The target was gamma-aminobutyric acid receptor-associated protein-like 1 (GABARAPL1), a ubiquitin-like protein of the ATG8 autophagy family. Its binding site ran from an exposed strand edge, flanked by hydrophobic pockets and basic side chains, across the face of a neighbouring helix.

Target sequence: MKFVYKQEHPFEKRRSEGEKIRKKYPDRVPVIVEKAPKARIGDLDKKKYLVPPDLTVGQFYFLIRKRIHLRAEDALFFFVNNVIPPTSATMGQLYQEHHEEDFFLYIAYSDESVYGM

Starting design, a 77-residue minibinder: SKNDYAHFTKEELRIIDKYLVVKPLDENREEPPDGFLVVYGAGEETGKPTEEDKEIRRQGKEIFKRFIKVLDRIVRQ

Predicted structure:
């Protein structure tokens, strides 16, 4: 999956920042959240979220829906490594399994159930 | 329709707004914050939750527990 954050920030800068975040906020997991390519959905004002490890994907869905001002009938899907995570999974579980070497977990969101559509 | 996520009542939304709080990251920076910190209400921040704080956290967890089961079925299709 492609992330603008990676295009705008060199790997060494991202890794340095991720390491500092993990040290300063050891009770949080750092997440980068971006709109998927071609998605017809609202943008986020900021990409970086430091979340409690026991926060569920479902709780994070609610938080993101609210921040992009989705209506009740609007669809939202998350993608981690091209896969839709279970809503009952925790952000800590996703981080442990899918964090990158820069210490960030990357999540794309879309109005479609297939990434990049 | 693609989903029906919007089963929260106004009261449930009020409880969730107190339970799941989003704050600007790193308020002591000389530059504008570039992210958000997510916390579980005022009680988590202070480490000394009131009885009201504890009740909000309990209610928020119960609301999300019910919602997550429905949402998981919809998302997994």
């Amino acid at each position: 999956m492609k992330f603008v954050y990676k295009q705008e920030h060199p790997f060494e800068k991202r890794r340095s920042e991720g390491e500092k975040i993990r040290k300063k906020y050891p009770d949080r997991v750092p997440v980068i959240v971006e709109k998927a390519p071609k998605a017809r959905i609202g943008d986020l004002d900021k990409k970086k979220y430091l979340v409690p490890p026991d926060l569920t994907v479902g709780q994070f869905y609610f938080l993101i829906r609210k921040r992009i001002h989705l209506r009740a009938e609007d669809a939202l899907f998350f993608f981690v490594n091209n896969v839709i995570p279970p809503t009952s999974a925790t952000m800590g579980q996703l981080y442990q399994e899918h964090h990158e070497e820069d210490f960030f977990l990357y999540i794309a969101y879309s109005d479609e159930s297939v990434y990049g559509m | 329709s693609k989903n029906d996520y919007a089963h929260f009542t106004k009261e449930e939304l009020r409880i969730i707004d107190k339970y799941l709080v989003v704050k600007p990251l790193d308020e002591n920076r000389e530059e504008p914050p570039d992210g958000f910190l997510v916390v579980y209400g005022a009680g988590e921040e202070t480490g000394k939750p009131t009885e009201e704080d504890k009740e909000i956290r309990r209610q928020g967890k119960e609301i999300f527990k019910r919602f997550i089961k429905v949402l998981d079925r919809i998302v997994r299709q």

At the outset, the binder paired its backbone with target K48 and L50 on the strand edge, while its helices covered the surface around target F62. All structures and outcomes here were computed rather than measured, so real binding may differ.

L13->Y vs. the starting design, which served as the first template: a large advantage to the template in predicted binding. L13, in the binder's first helix, had rested against target F62. The variant could not be placed reliably on the target, so its contacts were unknown, but a bulkier, more rigid ring may not have fitted the leucine's space.

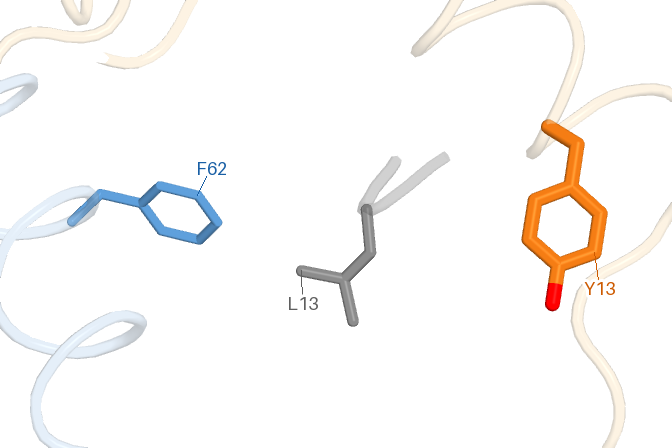
L13->Y near target F62, with the variant laid onto the template's pose, the old side chain gray, the new one orange and target residues blue. Here and below, any dashes link polar atoms that lie close in one sampled model; the text follows the consensus of the predictions, so the two can differ.

The binder with I16->M/G41->I was a far weaker predicted hit than the template. I16, also in the first helix, had touched target F62, while G41 in the binder's second strand had no lasting contact. No dependable pose emerged. Replacing glycine with a branched residue can strain a backbone, but this variant did not separate the two substitutions.

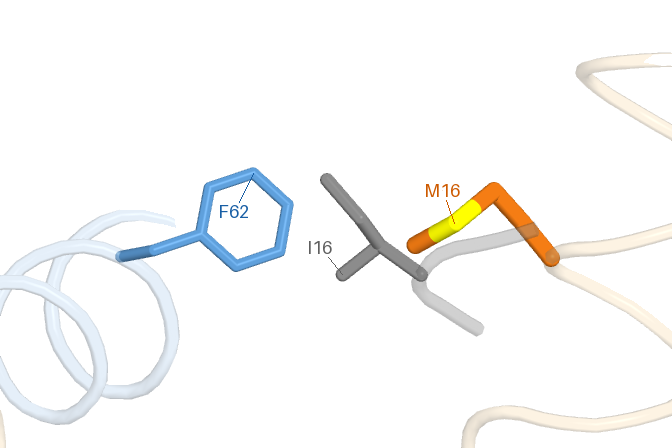
I16->M beside target F62, with the variant superimposed on the template's pose.

For I16->M/D72->E, the model expected binding to fall sharply. D72, in the binder's second helix, had hydrogen-bonded to target T87, an arrangement that the longer glutamate might have disturbed. With the pose again uncertain and binder position 16 changed too, neither substitution could be blamed alone.

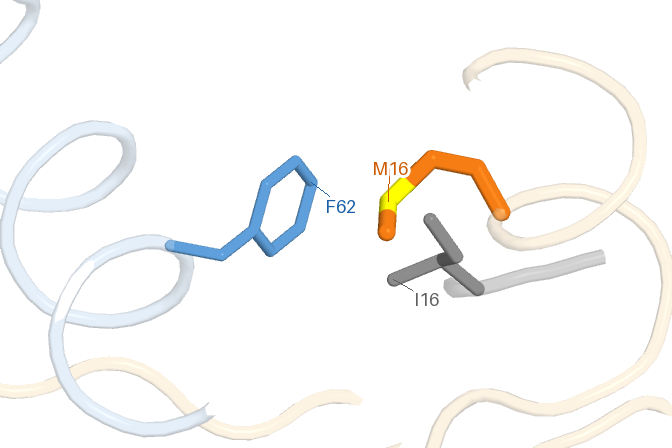
I16->M from the I16->M/D72->E variant, laid onto the template's pose near target F62.

D34->L vs. the template: predicted binding favored the template by a wide margin. Binder D34 sat in a loop, forming a salt bridge with target K48 while lying near the like-charged target E17. Leucine would remove both the attraction and the repulsion. The variant had no trustworthy pose, so contacts could not show whether the lost charge or the added hydrophobic bulk mattered.

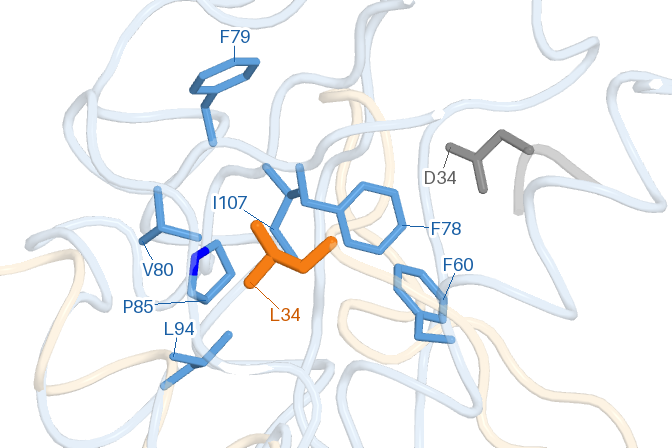
D34->L laid onto the template's pose, with target residues including F60, F78, F79 and V80.

The binder with F64->S was modelled as a much weaker hit than the template. F64 had extended from the binder's second helix onto target Q59 and F62. The variant's placement was unresolved, but a small polar serine probably left that surface uncovered and may also have destabilized the helix.

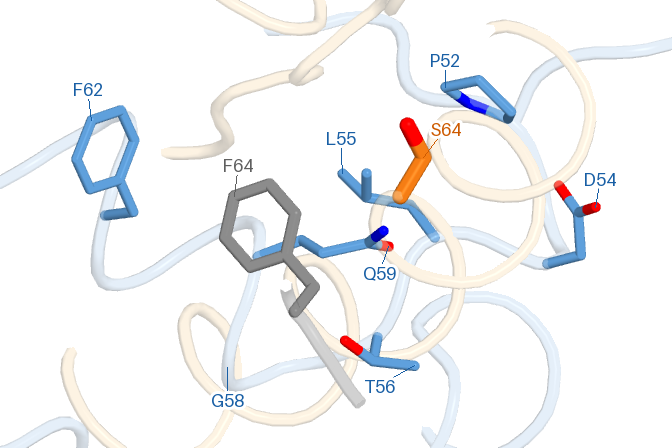
F64->S overlaid on the template's pose, with target Q59, F62 and their neighbours.

For N3->D/R57->K, the model expected binding to hold. Binder position 3, in the N-terminal loop, only grazed target A72 as either asparagine or aspartate. Position 57 in the second helix stayed positive and made no persistent contact. Both substitutions were peripheral, and neither was kept.

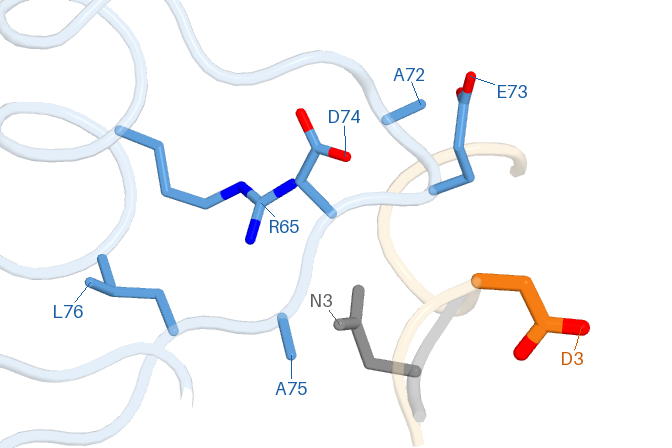
N3->D near target R65 and the loop from A72 to L76.

V75->L vs. the template: advantage to the variant in predicted binding. Near the end of the binder's second helix, valine had only brushed target I84 and T87, whereas leucine packed against target Y61 and F77. Its extra reach probably let it bury aromatic surface that valine had missed. Elsewhere, binder Y5 gained contact with target D74, and binder L20 lost contact with target Q59. This variant became the template.

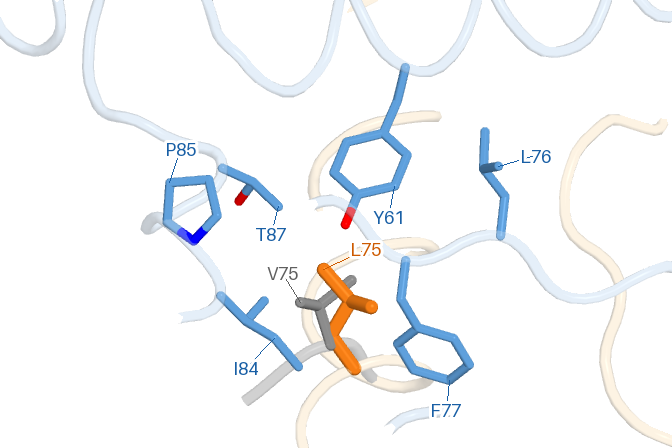
V75->L among target Y61, F77, I84 and T87.

The binder with V38->Y was a far weaker predicted hit than the new template. V38, in the binder's second strand, had made backbone hydrogen bonds with target R28 and L50 and nestled against target V51, P52 and L63. Tyrosine lost those bonds and lay against target Y25, R28 and L50 instead, suggesting that the ring was too large for the valine's pocket. Binder F36 picked up target I21 and P30, but binder L20 and L25 lost packing on target L63 and L50, respectively.

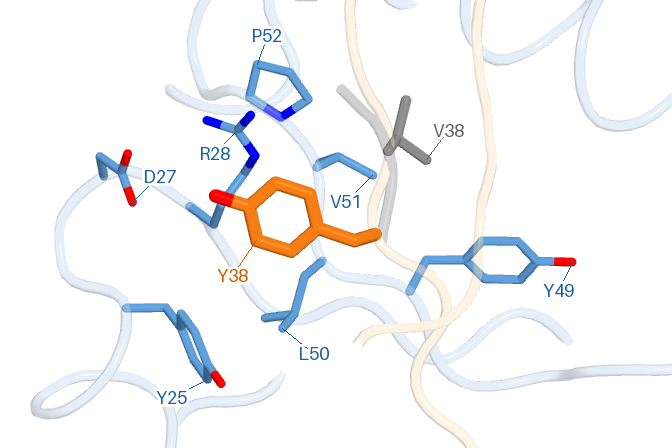
V38->Y with target Y25, R28 and Y49 through P52.

For I16->M alone, the model expected binding to rise substantially. Methionine touched target F62 as isoleucine had, but the pose shifted. Binder D4 gained a hydrogen bond to target Y61 and a salt bridge to target R65, and binder N3 settled against target A72, while binder Y5 left target R65, D74 and A75. In the shifted pose, binder L37 took over from F36 in pairing with the target strand.

The flexible, unbranched methionine may have allowed a better overall seating, and it was carried forward with L75. Its earlier appearances had included G41->I or D72->E, which cast suspicion on those substitutions, although both variants had also lacked L75.

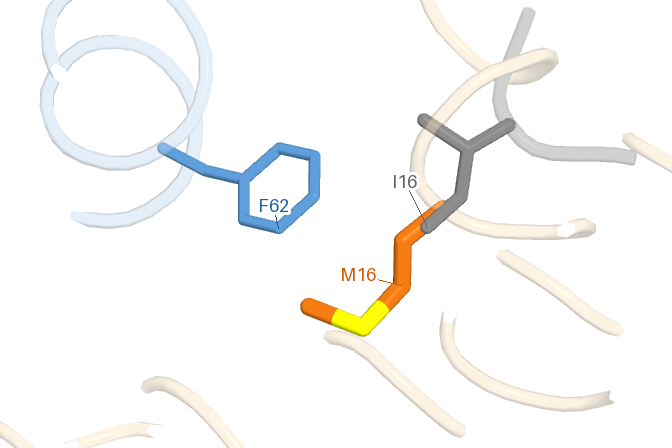
I16->M against target F62.

D4->T/F67->L vs. the template: advantage to the template in modelled binding. Threonine at binder position 4 gave up the hydrogen bond to target Y61, the salt bridge to target R65 and the backbone pairing with target A72. In the binder's second helix, F67 had spanned target Y61 and F62, whereas leucine reached only F62. Either loss could have accounted for the result.

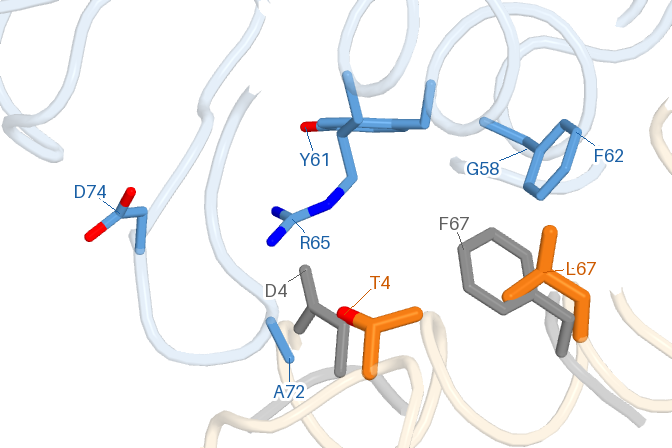
D4->T/F67->L with target Y61, F62, R65 and A72.

The binder with E31->N was predicted to be a hit comparable to the template. This loop position had no stable target contact before or after, so its charge appeared to matter little. The template kept E31.

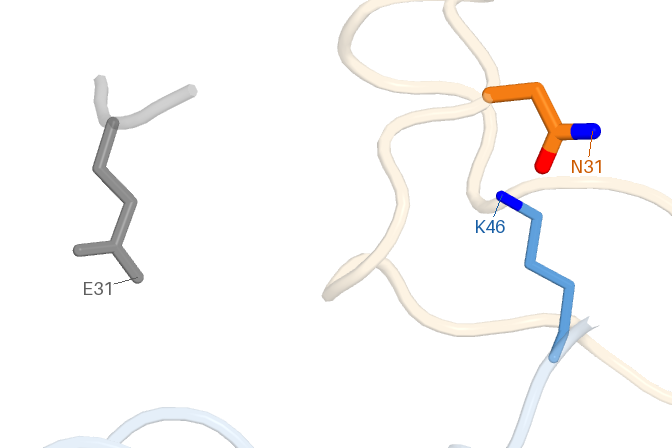
E31->N near target K46, with the old binder laid onto the new pose.

For P32->D, the model expected binding to fall. The proline, in a binder loop, had made no regular contact, and aspartate formed a salt bridge with target K46. However, hydrogen bonds from binder D4, D17 and D34 to target Y61, K66 and K48, respectively, disappeared, and binder F36 returned to backbone pairing with target K48. The wider rearrangement apparently cost more than the new charge pair supplied.

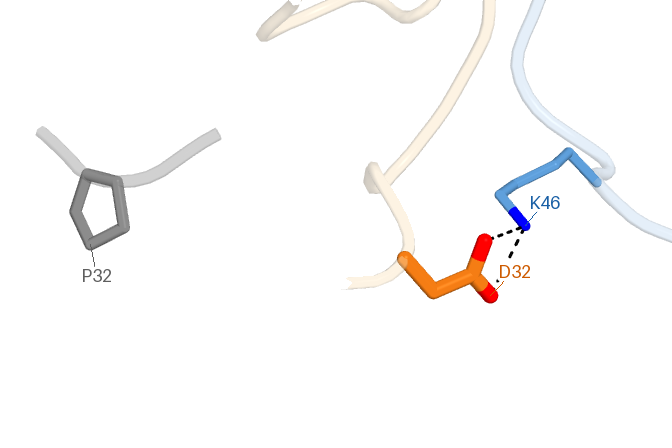
P32->D beside target K46, with the old binder superimposed on the new pose.

D4->L vs. the template: a tie in predicted binding. Leucine kept the packing against target R65 but lost the salt bridge to it, along with the hydrogen bonds to target Y61 and A72. Nonpolar contact with the arginine's aliphatic stem may have compensated, as may changes elsewhere, such as binder V22 meeting target R67. The template was unchanged.

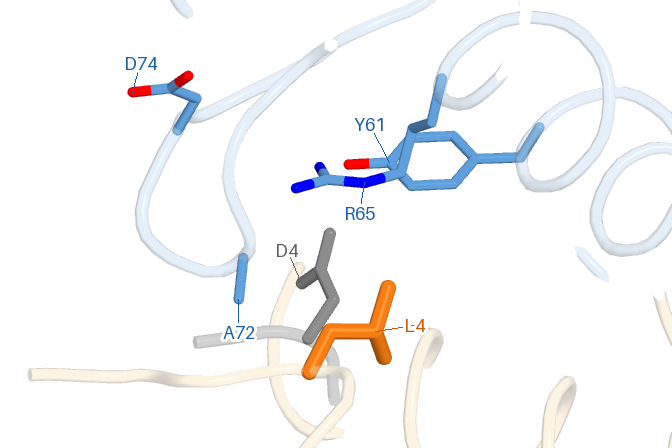
D4->L with target Y61, R65, A72 and D74.

The binder with S1->V/L71->N was a weaker predicted hit than the template. At the binder's N-terminus, serine had made no steady contact and valine only skimmed target D74. L71 in the second helix had lain against target Y61 and T87, while asparagine scarcely reached T87. Binder D4 also lost its backbone bond to target A72. Placing a polar amide on a hydrophobic helix face seemed the likelier cause, though it was not tested alone.

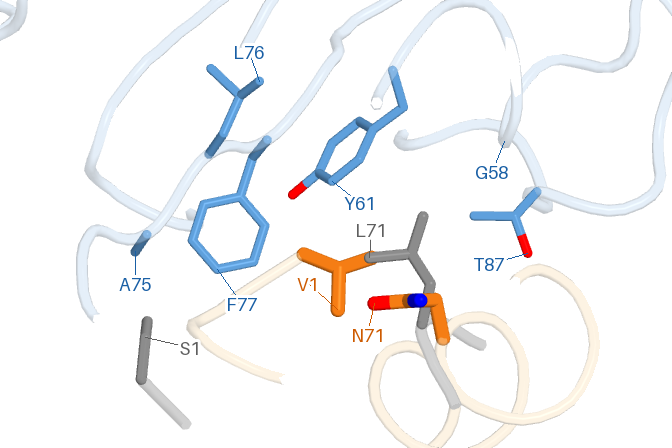
S1->V/L71->N with target Y61, A75, F77 and T87.

For D34->A/L37->K, binding was expected to hold. Alanine preserved the backbone hydrogen bond from binder position 34 to target K48. Lysine at binder position 37 preserved both the strand pairing with target K48 and L50 and the packing on target K46 and Y49, despite bringing a positive charge near target R67. The tolerance plausibly reflected the importance of backbone contacts here, with lysine's long stem standing in for leucine. The earlier D34->L had been tried in a different pose, where the aspartate formed a salt bridge. Neither substitution was retained.

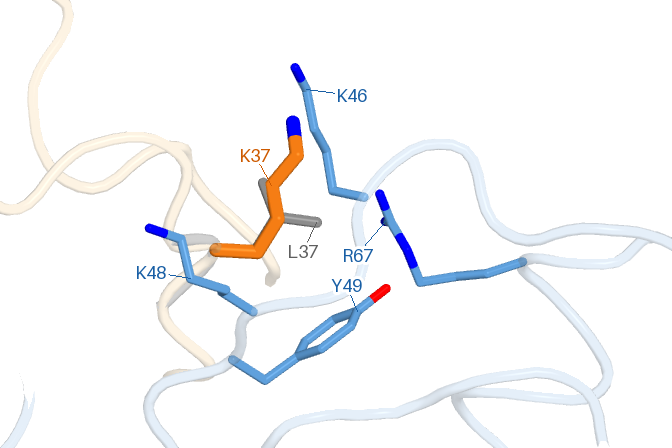
L37->K among target K46, K48, Y49 and R67.

D4->L/P32->D vs. the template: advantage to the variant in computed binding. Binder L4 gave up aspartate's polar side-chain contacts but leaned on target R65, and this time the backbone pairing with target A72 survived. Binder D32 made a backbone hydrogen bond to target K46, which proline had not, and binder E30 gained one too. Separately, on this same template, D4->L had been neutral and P32->D unfavorable, so the gain belonged to the combination. The contacts did not reveal how the two sites were coupled. Both substitutions entered the template.

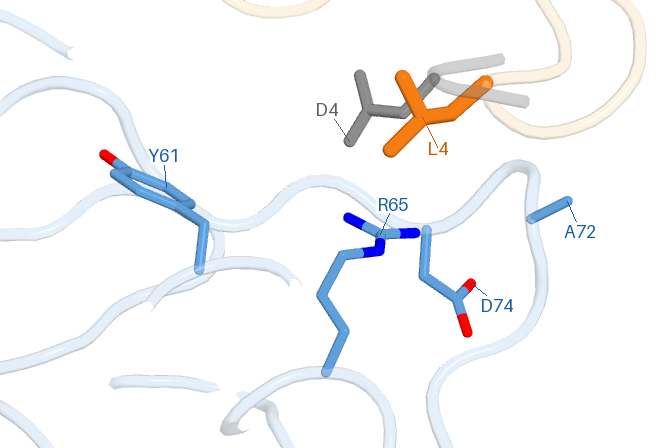
D4->L in the D4->L/P32->D variant, with target Y61, R65, A72 and D74.

The binder with N3->V was modelled as a hit on a par with the template. Valine lost the asparagine's contact with target A72, and neighbouring binder L4 lost its backbone bond to the same residue. Those contacts therefore seemed dispensable, and N3 was left in place.

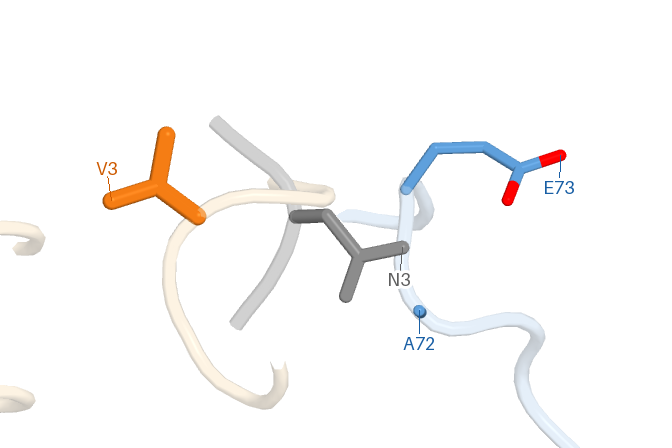
N3->V near target A72 and E73.

The best design overall carried D4->L/I16->M/P32->D/V75->L. It was predicted to bind far better than the starting design, and its interface was modelled with confidence.

Final sequence: SKNLYAHFTKEELRIMDKYLVVKPLDENREEDPDGFLVVYGAGEETGKPTEEDKEIRRQGKEIFKRFIKVLDRILRQ

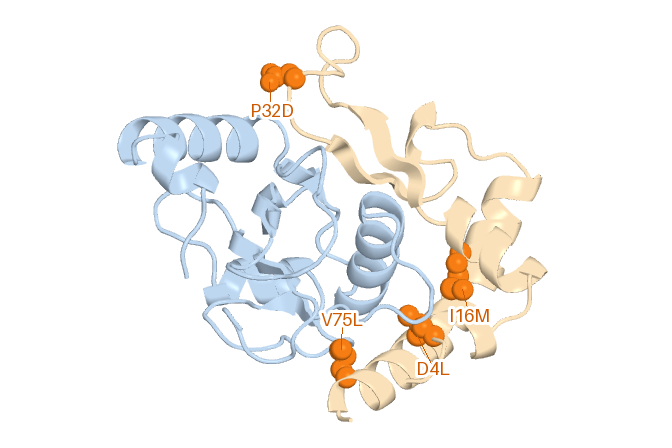
The final complex, with the target pale blue, the binder pale orange and the side chains that differ from the start shown as orange spheres.

Along the target's strand edge, the predictions favored backbone pairing supported by fitted hydrophobic side chains. In the final pose, binder L37 and V39 paired with the strand at target K48 and L50. The aromatic binder F36 filled the pocket around target I21, L50 and F104, and the compact binder V39 sat against target V51, P52 and L63. The preceding binder loop met target K46 and K48 through backbone hydrogen bonds, while acidic binder D17 and E44 paired with target K66 and R28.

Over the target's helix, the predictions favored a continuous nonpolar face: flexible methionine at binder position 16 and phenylalanines at 64 and 67 around target F62, with leucines at binder positions 71 and 75 covering target Y61, F77 and T87. Leucine at binder position 4 and aspartate at 32 helped only together, whereas positions 3, 31, 37 and 57 tolerated the substitutions tried. In the poses tested, the predictions argued against tyrosine at binder positions 13 and 38, leucine at 34, and a small polar residue at 64 or, less certainly, at 71.